# Fitting a nanobody to a MerR family regulator

How can one binder satisfy both hydrophobic side chains and exposed backbone? This site, on a MerR family transcriptional regulator from Eubacteriales, offers nonpolar helical surface beside loops whose peptide groups can form hydrogen bonds.

Target sequence: MYKIGQFSILCRTPIKTLRYYDEINLLKPEKVDECTNYRLYTTNQLIQIHYINSLRQIGFSIKDIKSIMSGHDVGLILNSKKSELQKELIEINNKLSKLNFILDEKEEKVLMEYQAVIKNTPECIVYSKKMILPNGSSP

Starting nanobody: QVQLVESGGALVQPGGSLRLSCAASGFTDGVILVRWYRQAPGKEREWVAGMNVNTGETSYEDSVKGRFTISRDDARNTVYLQMNSLKPEDTAVYYCNVFAIKNYWGQGTQVTVSS

Here is the predicted structure of the unmutated complex.
Amino acid sequence: MYKIGQFSILCRTPIKTLRYYDEINLLKPEKVDECTNYRLYTTNQLIQIHYINSLRQIGFSIKDIKSIMSGHDVGLILNSKKSELQKELIEINNKLSKLNFILDEKEEKVLMEYQAVIKNTPECIVYSKKMILPNGSSP
Amino acid sequence: QVQLVESGGALVQPGGSLRLSCAASGFTDGVILVRWYRQAPGKEREWVAGMNVNTGETSYEDSVKGRFTISRDDARNTVYLQMNSLKPEDTAVYYCNVFAIKNYWGQGTQVTVSS
Repeated sequence: MYKIGQFSILCRTPIKTLRYYDEINLLKPEKVDECTNYRLYTTNQLIQIHYINSLRQIGFSIKDIKSIMSGHDVGLILNSKKSELQKELIEINNKLSKLNFILDEKEEKVLMEYQAVIKNTPECIVYSKKMILPNGSSP
Repeated sequence: QVQLVESGGALVQPGGSLRLSCAASGFTDGVILVRWYRQAPGKEREWVAGMNVNTGETSYEDSVKGRFTISRDDARNTVYLQMNSLKPEDTAVYYCNVFAIKNYWGQGTQVTVSS
């Protein structure tokens, strides 16, 4: 059995969060010591808090987590969250596409400046740069 | 090896009672939730009842609320479903579900409510 301070370290969950979870019946200590009123937790409860923490990391609200942990059918809740995350993925991909477009424009501008330098430069410098470039790699 | 074995399914008249049992064995990880599901012929599997093992909180599908009671015997590692005031609409194969790291399912037990 672990006191709440030891349990907090093991599950990386703040003591005040564990007290809150007890207060709202989301995760209750295995027992409360009659003499000291200390909350006592078991090794088995590390699995339960890990699951709760994973749901929080996915972005579920406390209300949703309580419904999931009550033993309800959670299909609607899980499918709704899946749809929300899929929408966010599309938005992130759109942002990456816009950023990649900006990066490609920057590279194109650098190439245009290089071509202008070659055009205004004697041909022997052009031969010198060509001879230095390694053969081979194409991205 | 994780095993769930349901028992107690039978033929019963409307208004009758049954108690289903689900014996669990081979669990090395903490059980979080225990649930019952049912599947009638030609229908999708539906949730019936659930219990949080830590808090003891129970929940029920609306059509069974007040008639069915989920319970657990920790010493025997067994989950029960007490079914009272049975109706023909309760006819189905009943499945035990245990959630720990993942979901585990039993093979089911047939309940038939008919005159």

The structures and the effect of each mutation came from computational prediction, not from experiment. Numbering runs sequentially along each chain, without an antibody scheme, and all mutations were in the nanobody.

## Arg35Phe

Arg35Phe was predicted to be severely damaging. In CDR1, Arg35 had only grazed target Ile68, Gly71 and His72, yet the variant could not be placed reliably. A rigid ring may not have fitted where a flexible chain could.

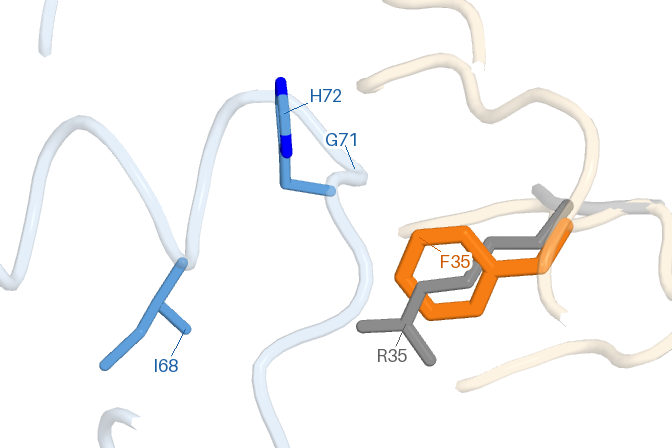
Arg35Phe laid onto the earlier pose near target Ile68, Gly71 and His72, with the old side chain gray, the new one orange and target residues blue. These views use one predicted model apiece and draw its polar contacts as dashes; the description keeps to bonds found in a majority of the models.

## Ile32Arg/Leu33Asp

The calculation strongly disfavored Ile32Arg/Leu33Asp. In CDR1, Ile32 had nestled among target Ile47, Gln48, Tyr51 and Met69, while Leu33 met target Met69 and Gly71. No dependable complex emerged. Burying charges there was probably costly, though neither mutation was tested alone.

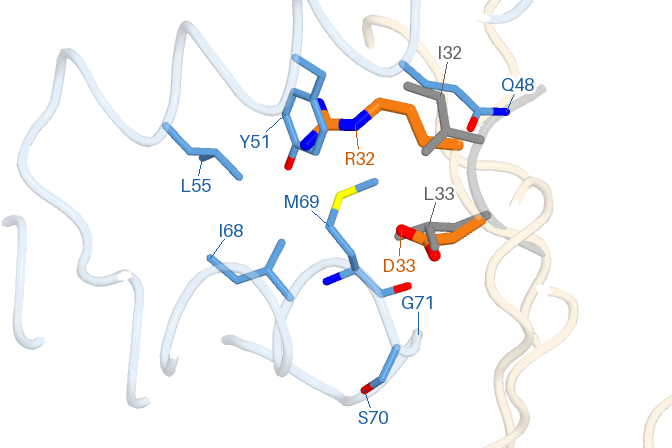
Ile32Arg/Leu33Asp laid onto the earlier pose near target Gln48, Tyr51, Met69 and Gly71.

## Leu33Phe/Asn52Asp

Leu33Phe/Asn52Asp was predicted to impair binding greatly, leaving the binding mode uncertain. Asn52, in CDR2, had hydrogen-bonded to the backbone of target Met69. Aspartate lacks the amide donor, and phenylalanine might have crowded the neighboring surface; either could have been responsible.

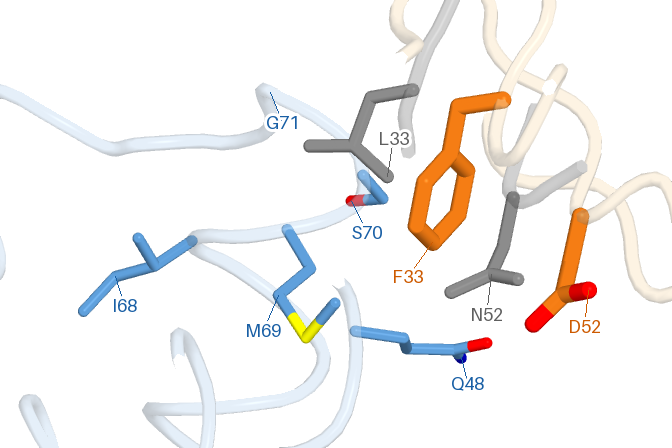
Leu33Phe/Asn52Asp beside target Met69, Ser70 and Gly71.

## Leu33His

With Leu33His, the modelled interaction got stronger. Histidine kept leucine's contacts with target Met69 and Gly71. Binder Asn52 traded its bond to target Met69 for contact with target Ser70, while the backbones of binder Val31 and Met51 gained hydrogen bonds to target Gln48 and the Ser70 backbone, respectively. The compact, polar ring may have let both loops settle better. This variant became the running best.

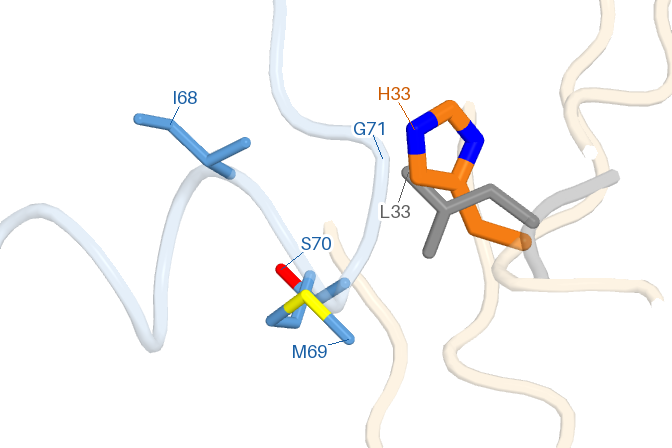
Leu33His beside target Met69, Ser70 and Gly71.

## Gly50Lys

Gly50Lys was predicted to bind far more weakly. Gly50, in CDR2, had lain at the edge of contact with target Ser70 and Gly71. Lysine gave no trustworthy arrangement, suggesting too little room for a long, charged side chain.

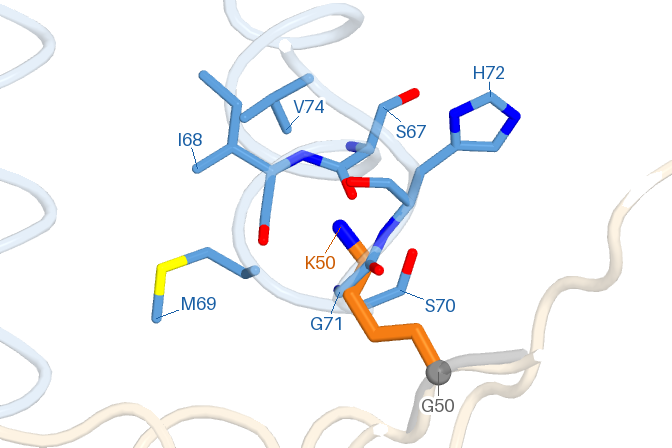
Gly50Lys laid onto the earlier pose near target Ser70, Gly71 and His72.

## Ile101Ser

Ile101Ser was disfavored by the calculation. In CDR3, Ile101 had rested against target Ile47. Serine made no lasting contact, and binder Ile32 also lost that partner. The short, polar side chain probably could not cover this hydrophobic spot.

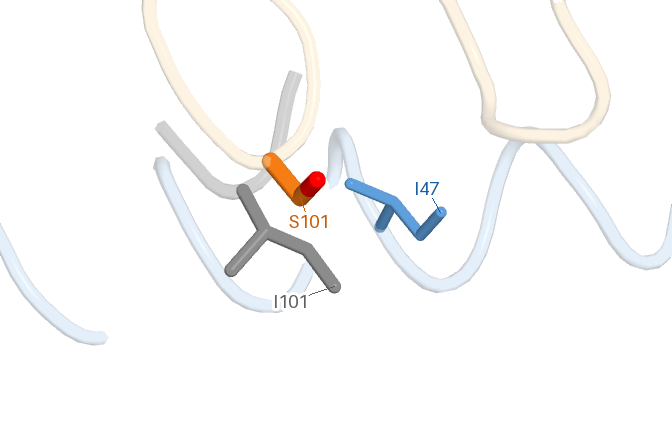
Ile101Ser near target Ile47.

## Asp29Ile

Asp29Ile was predicted to be tolerated, with essentially no change. Both side chains at this CDR1 position merely brushed target Asn44, so isoleucine apparently found little to bury. Asp29 was retained.

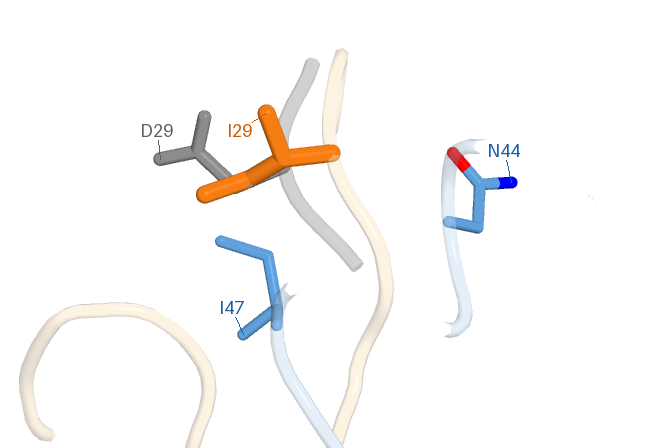
Asp29Ile near target Asn44 and Ile47.

## Glu57Asp

The modelled interaction stayed about the same with Glu57Asp. The shorter CDR2 side chain kept a hydrogen bond to target Asn25 but lost the salt bridge to target Lys66. New hydrogen bonds, from binder Arg35 to the target Gly71 backbone and binder Ser59 to target Ser70, may have compensated. The running best was unchanged.

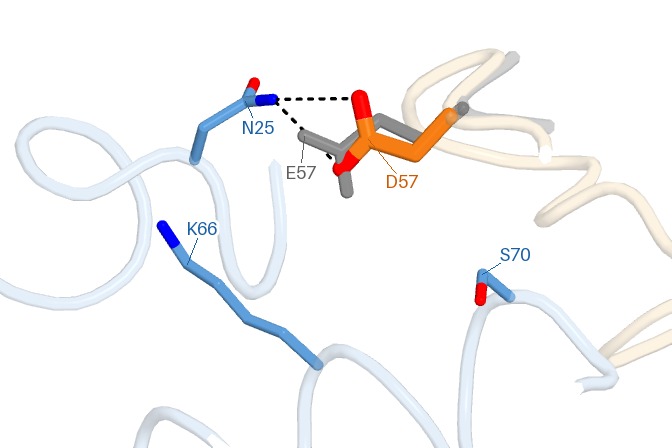
Glu57Asp near target Asn25, Lys66 and Ser70.

## Arg35Leu

Arg35Leu was predicted to impair binding severely. Arginine lay against target Gly71 in the running best, whereas leucine yielded no reliable complex. As with phenylalanine, hydrophobic bulk seemed ill suited to this polar stretch of backbone.

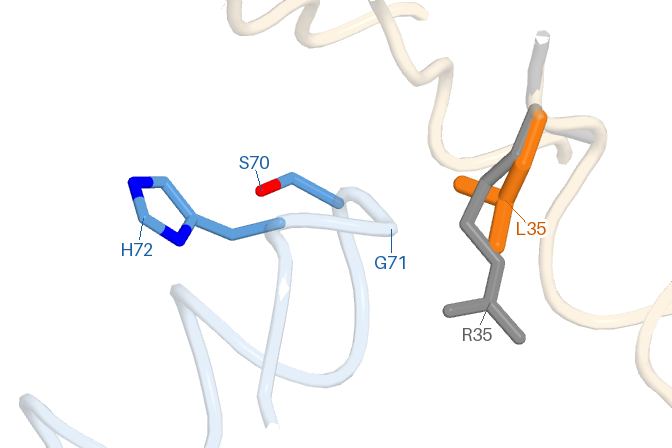
Arg35Leu laid onto the earlier pose near target Ser70, Gly71 and His72.

## Gly50Asn

The calculation heavily disfavored Gly50Asn. Even this modest, neutral side chain left the nanobody without a well-defined placement. Together with the lysine result, this suggested that glycine allowed a close approach to target Ser70 and Gly71.

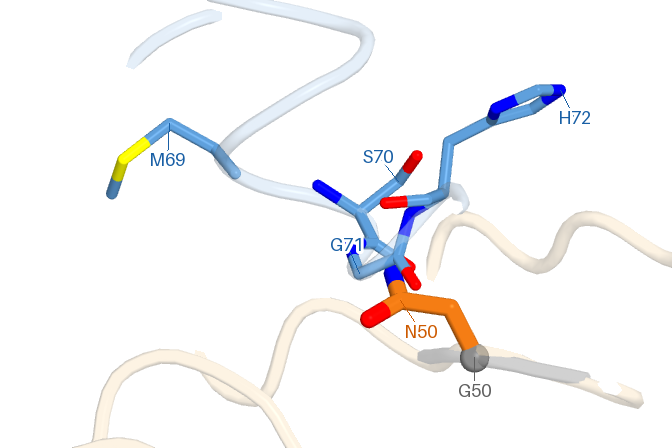
Gly50Asn laid onto the earlier pose near target Ser70, Gly71 and His72.

## Glu57Asp/Ile101Arg

Glu57Asp/Ile101Arg was predicted to bind more tightly. Asp57 reproduced its earlier contact changes, and Arg101 preserved the contact with target Ile47, plausibly through a hydrocarbon stem that serine lacked. Since Glu57Asp alone had been neutral, Arg101 probably supplied the gain, alone or together with Asp57, although the contacts did not show how. Both mutations entered the running best.

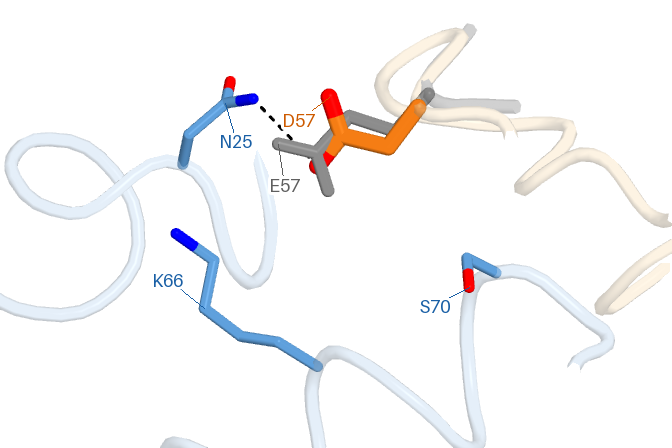
Glu57Asp in the double variant, near target Asn25, Lys66 and Ser70.

## Thr28Ile/Phe99Leu

The modelled interaction got much weaker with Thr28Ile/Phe99Leu. CDR1 position 28 lost its faint contact with target Asn44, while Leu99 in CDR3 still met target Tyr51. Binder Ile32 lost target Ile47, binder Thr55 lost target Asn25, and binder Arg35 lost its hydrogen bond. Leucine may have supported the interface less well than an aromatic ring, but the two mutations could not be separated.

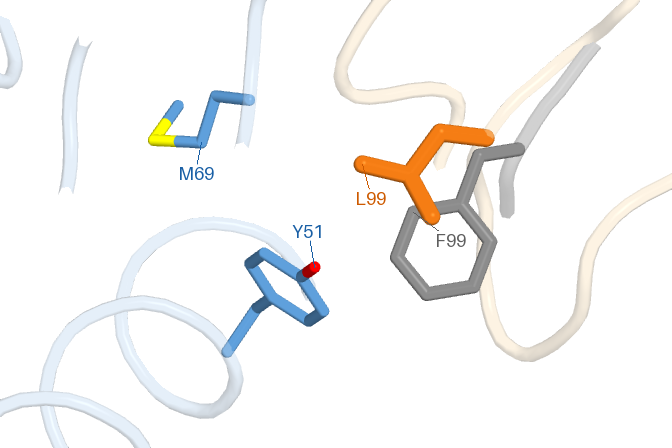
Phe99Leu in the double variant, near target Tyr51 and Met69.

## Arg35Gly

Arg35Gly was predicted to be advantageous. Glycine gave up arginine's packing and hydrogen bond with target Gly71, and binder Ser59 lost its bonds to the backbone of target Ser70 and His72. Binder His33, however, now reached target Ser70. Position 35 may have been cramped: flexible arginine could adapt, phenylalanine and leucine could not, and glycine freed space. The mutation was carried forward.

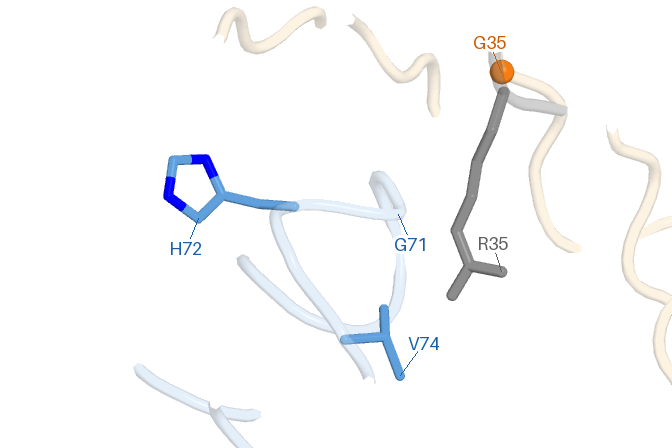
Arg35Gly near target Gly71, His72 and Val74.

## Asn54Asp

Asn54Asp was predicted to impair binding. In CDR2, Asn54 had lain against target Lys28 and hydrogen-bonded to its backbone. Aspartate instead bonded to target Gln45 and touched target Gln48, while binder Ile32 lost target Ile47. Removing the amide donor probably released a useful anchor.

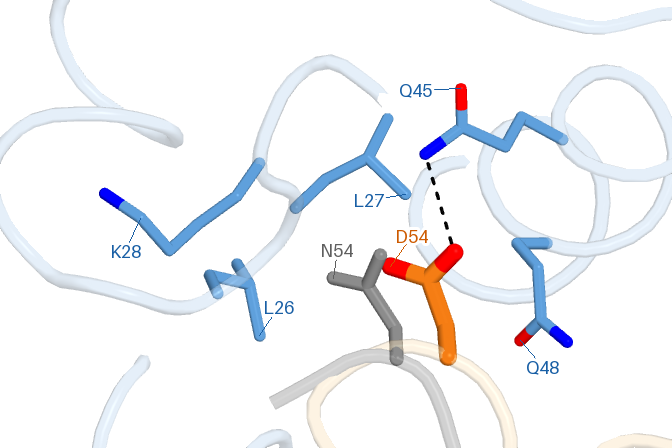
Asn54Asp near target Lys28, Gln45 and Gln48.

## Ile32Phe

Ile32Phe was strongly disfavored by the calculation. Phenylalanine touched the same target residues, Ile47, Gln48, Tyr51 and Met69, but framework Trp47 of the binder lost contact with target Asp73. The larger ring may have shifted the nanobody, though this small contact change hardly explained so large a penalty.

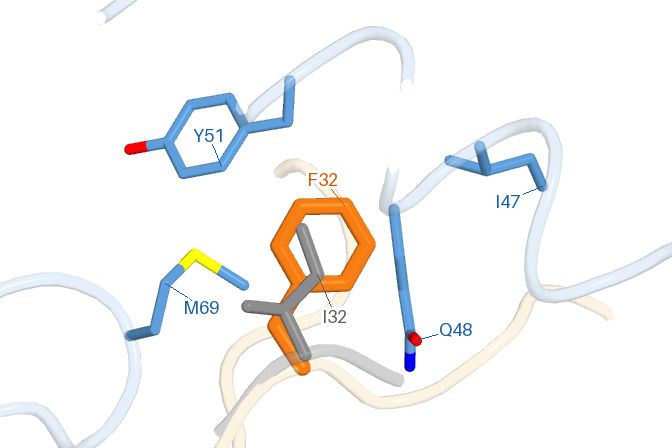
Ile32Phe among target Ile47, Gln48, Tyr51 and Met69.

## Asp29Ile/Gly30Phe

Asp29Ile/Gly30Phe was predicted to bind more weakly. Asp29 by now rested against target Ile47, a contact isoleucine did not keep. Phe30 reached target Asn44, which glycine had only skimmed, but the binder Val31 backbone lost its bond to target Gln48. CDR1 may have been distorted. Asp29Ile had been neutral only in an earlier design, so Gly30Phe could not be blamed alone.

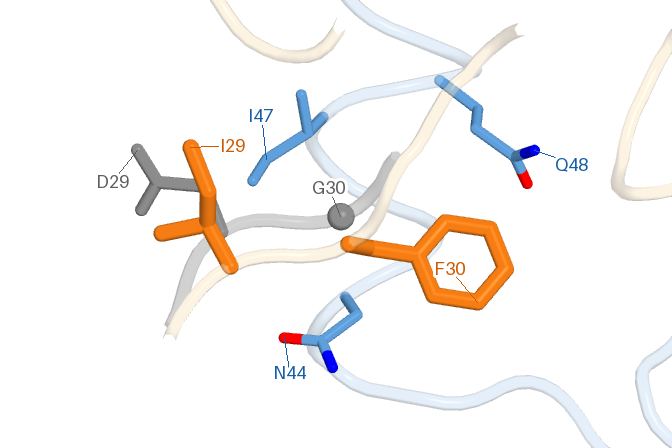
Asp29Ile/Gly30Phe near target Asn44, Ile47 and Gln48.

## What the target wants from a binder

The best design overall was Leu33His/Arg35Gly/Glu57Asp/Ile101Arg, predicted with a confident interface to bind far more tightly than the starting nanobody.

Final sequence: QVQLVESGGALVQPGGSLRLSCAASGFTDGVIHVGWYRQAPGKEREWVAGMNVNTGDTSYEDSVKGRFTISRDDARNTVYLQMNSLKPEDTAVYYCNVFARKNYWGQGTQVTVSS

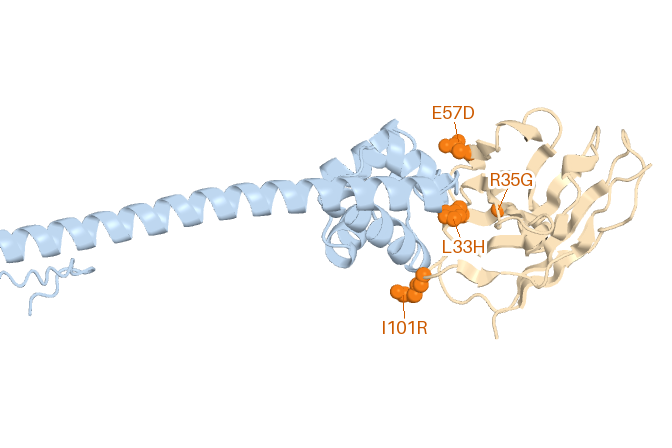
The final complex, with the target pale blue, the binder pale orange and side chains that differ from the start as orange spheres.

On the target's helical patch of Ile47, Gln48, Tyr51 and Met69, the predictions favored aliphatic Ile32 from the binder, flanked by Phe99 against target Tyr51 and the Val31 backbone bonded to target Gln48. Position 101 did better with a long side chain than with serine.

Along target residues 69 to 73, they favored compact, polar histidine at binder position 33 and glycine at 35 and 50. Binder Trp47 and Met51, never varied, supplied hydrogen bonds to the target backbone. Near target Lys28 and Asn25, the calculations preferred a neutral amide at binder position 54 and accepted either acidic residue at 57.

The predictions argued against hydrophobic bulk at binder position 35, added side chains at 50, an aromatic ring at 32, paired charges at 32 and 33, and aspartate at 54.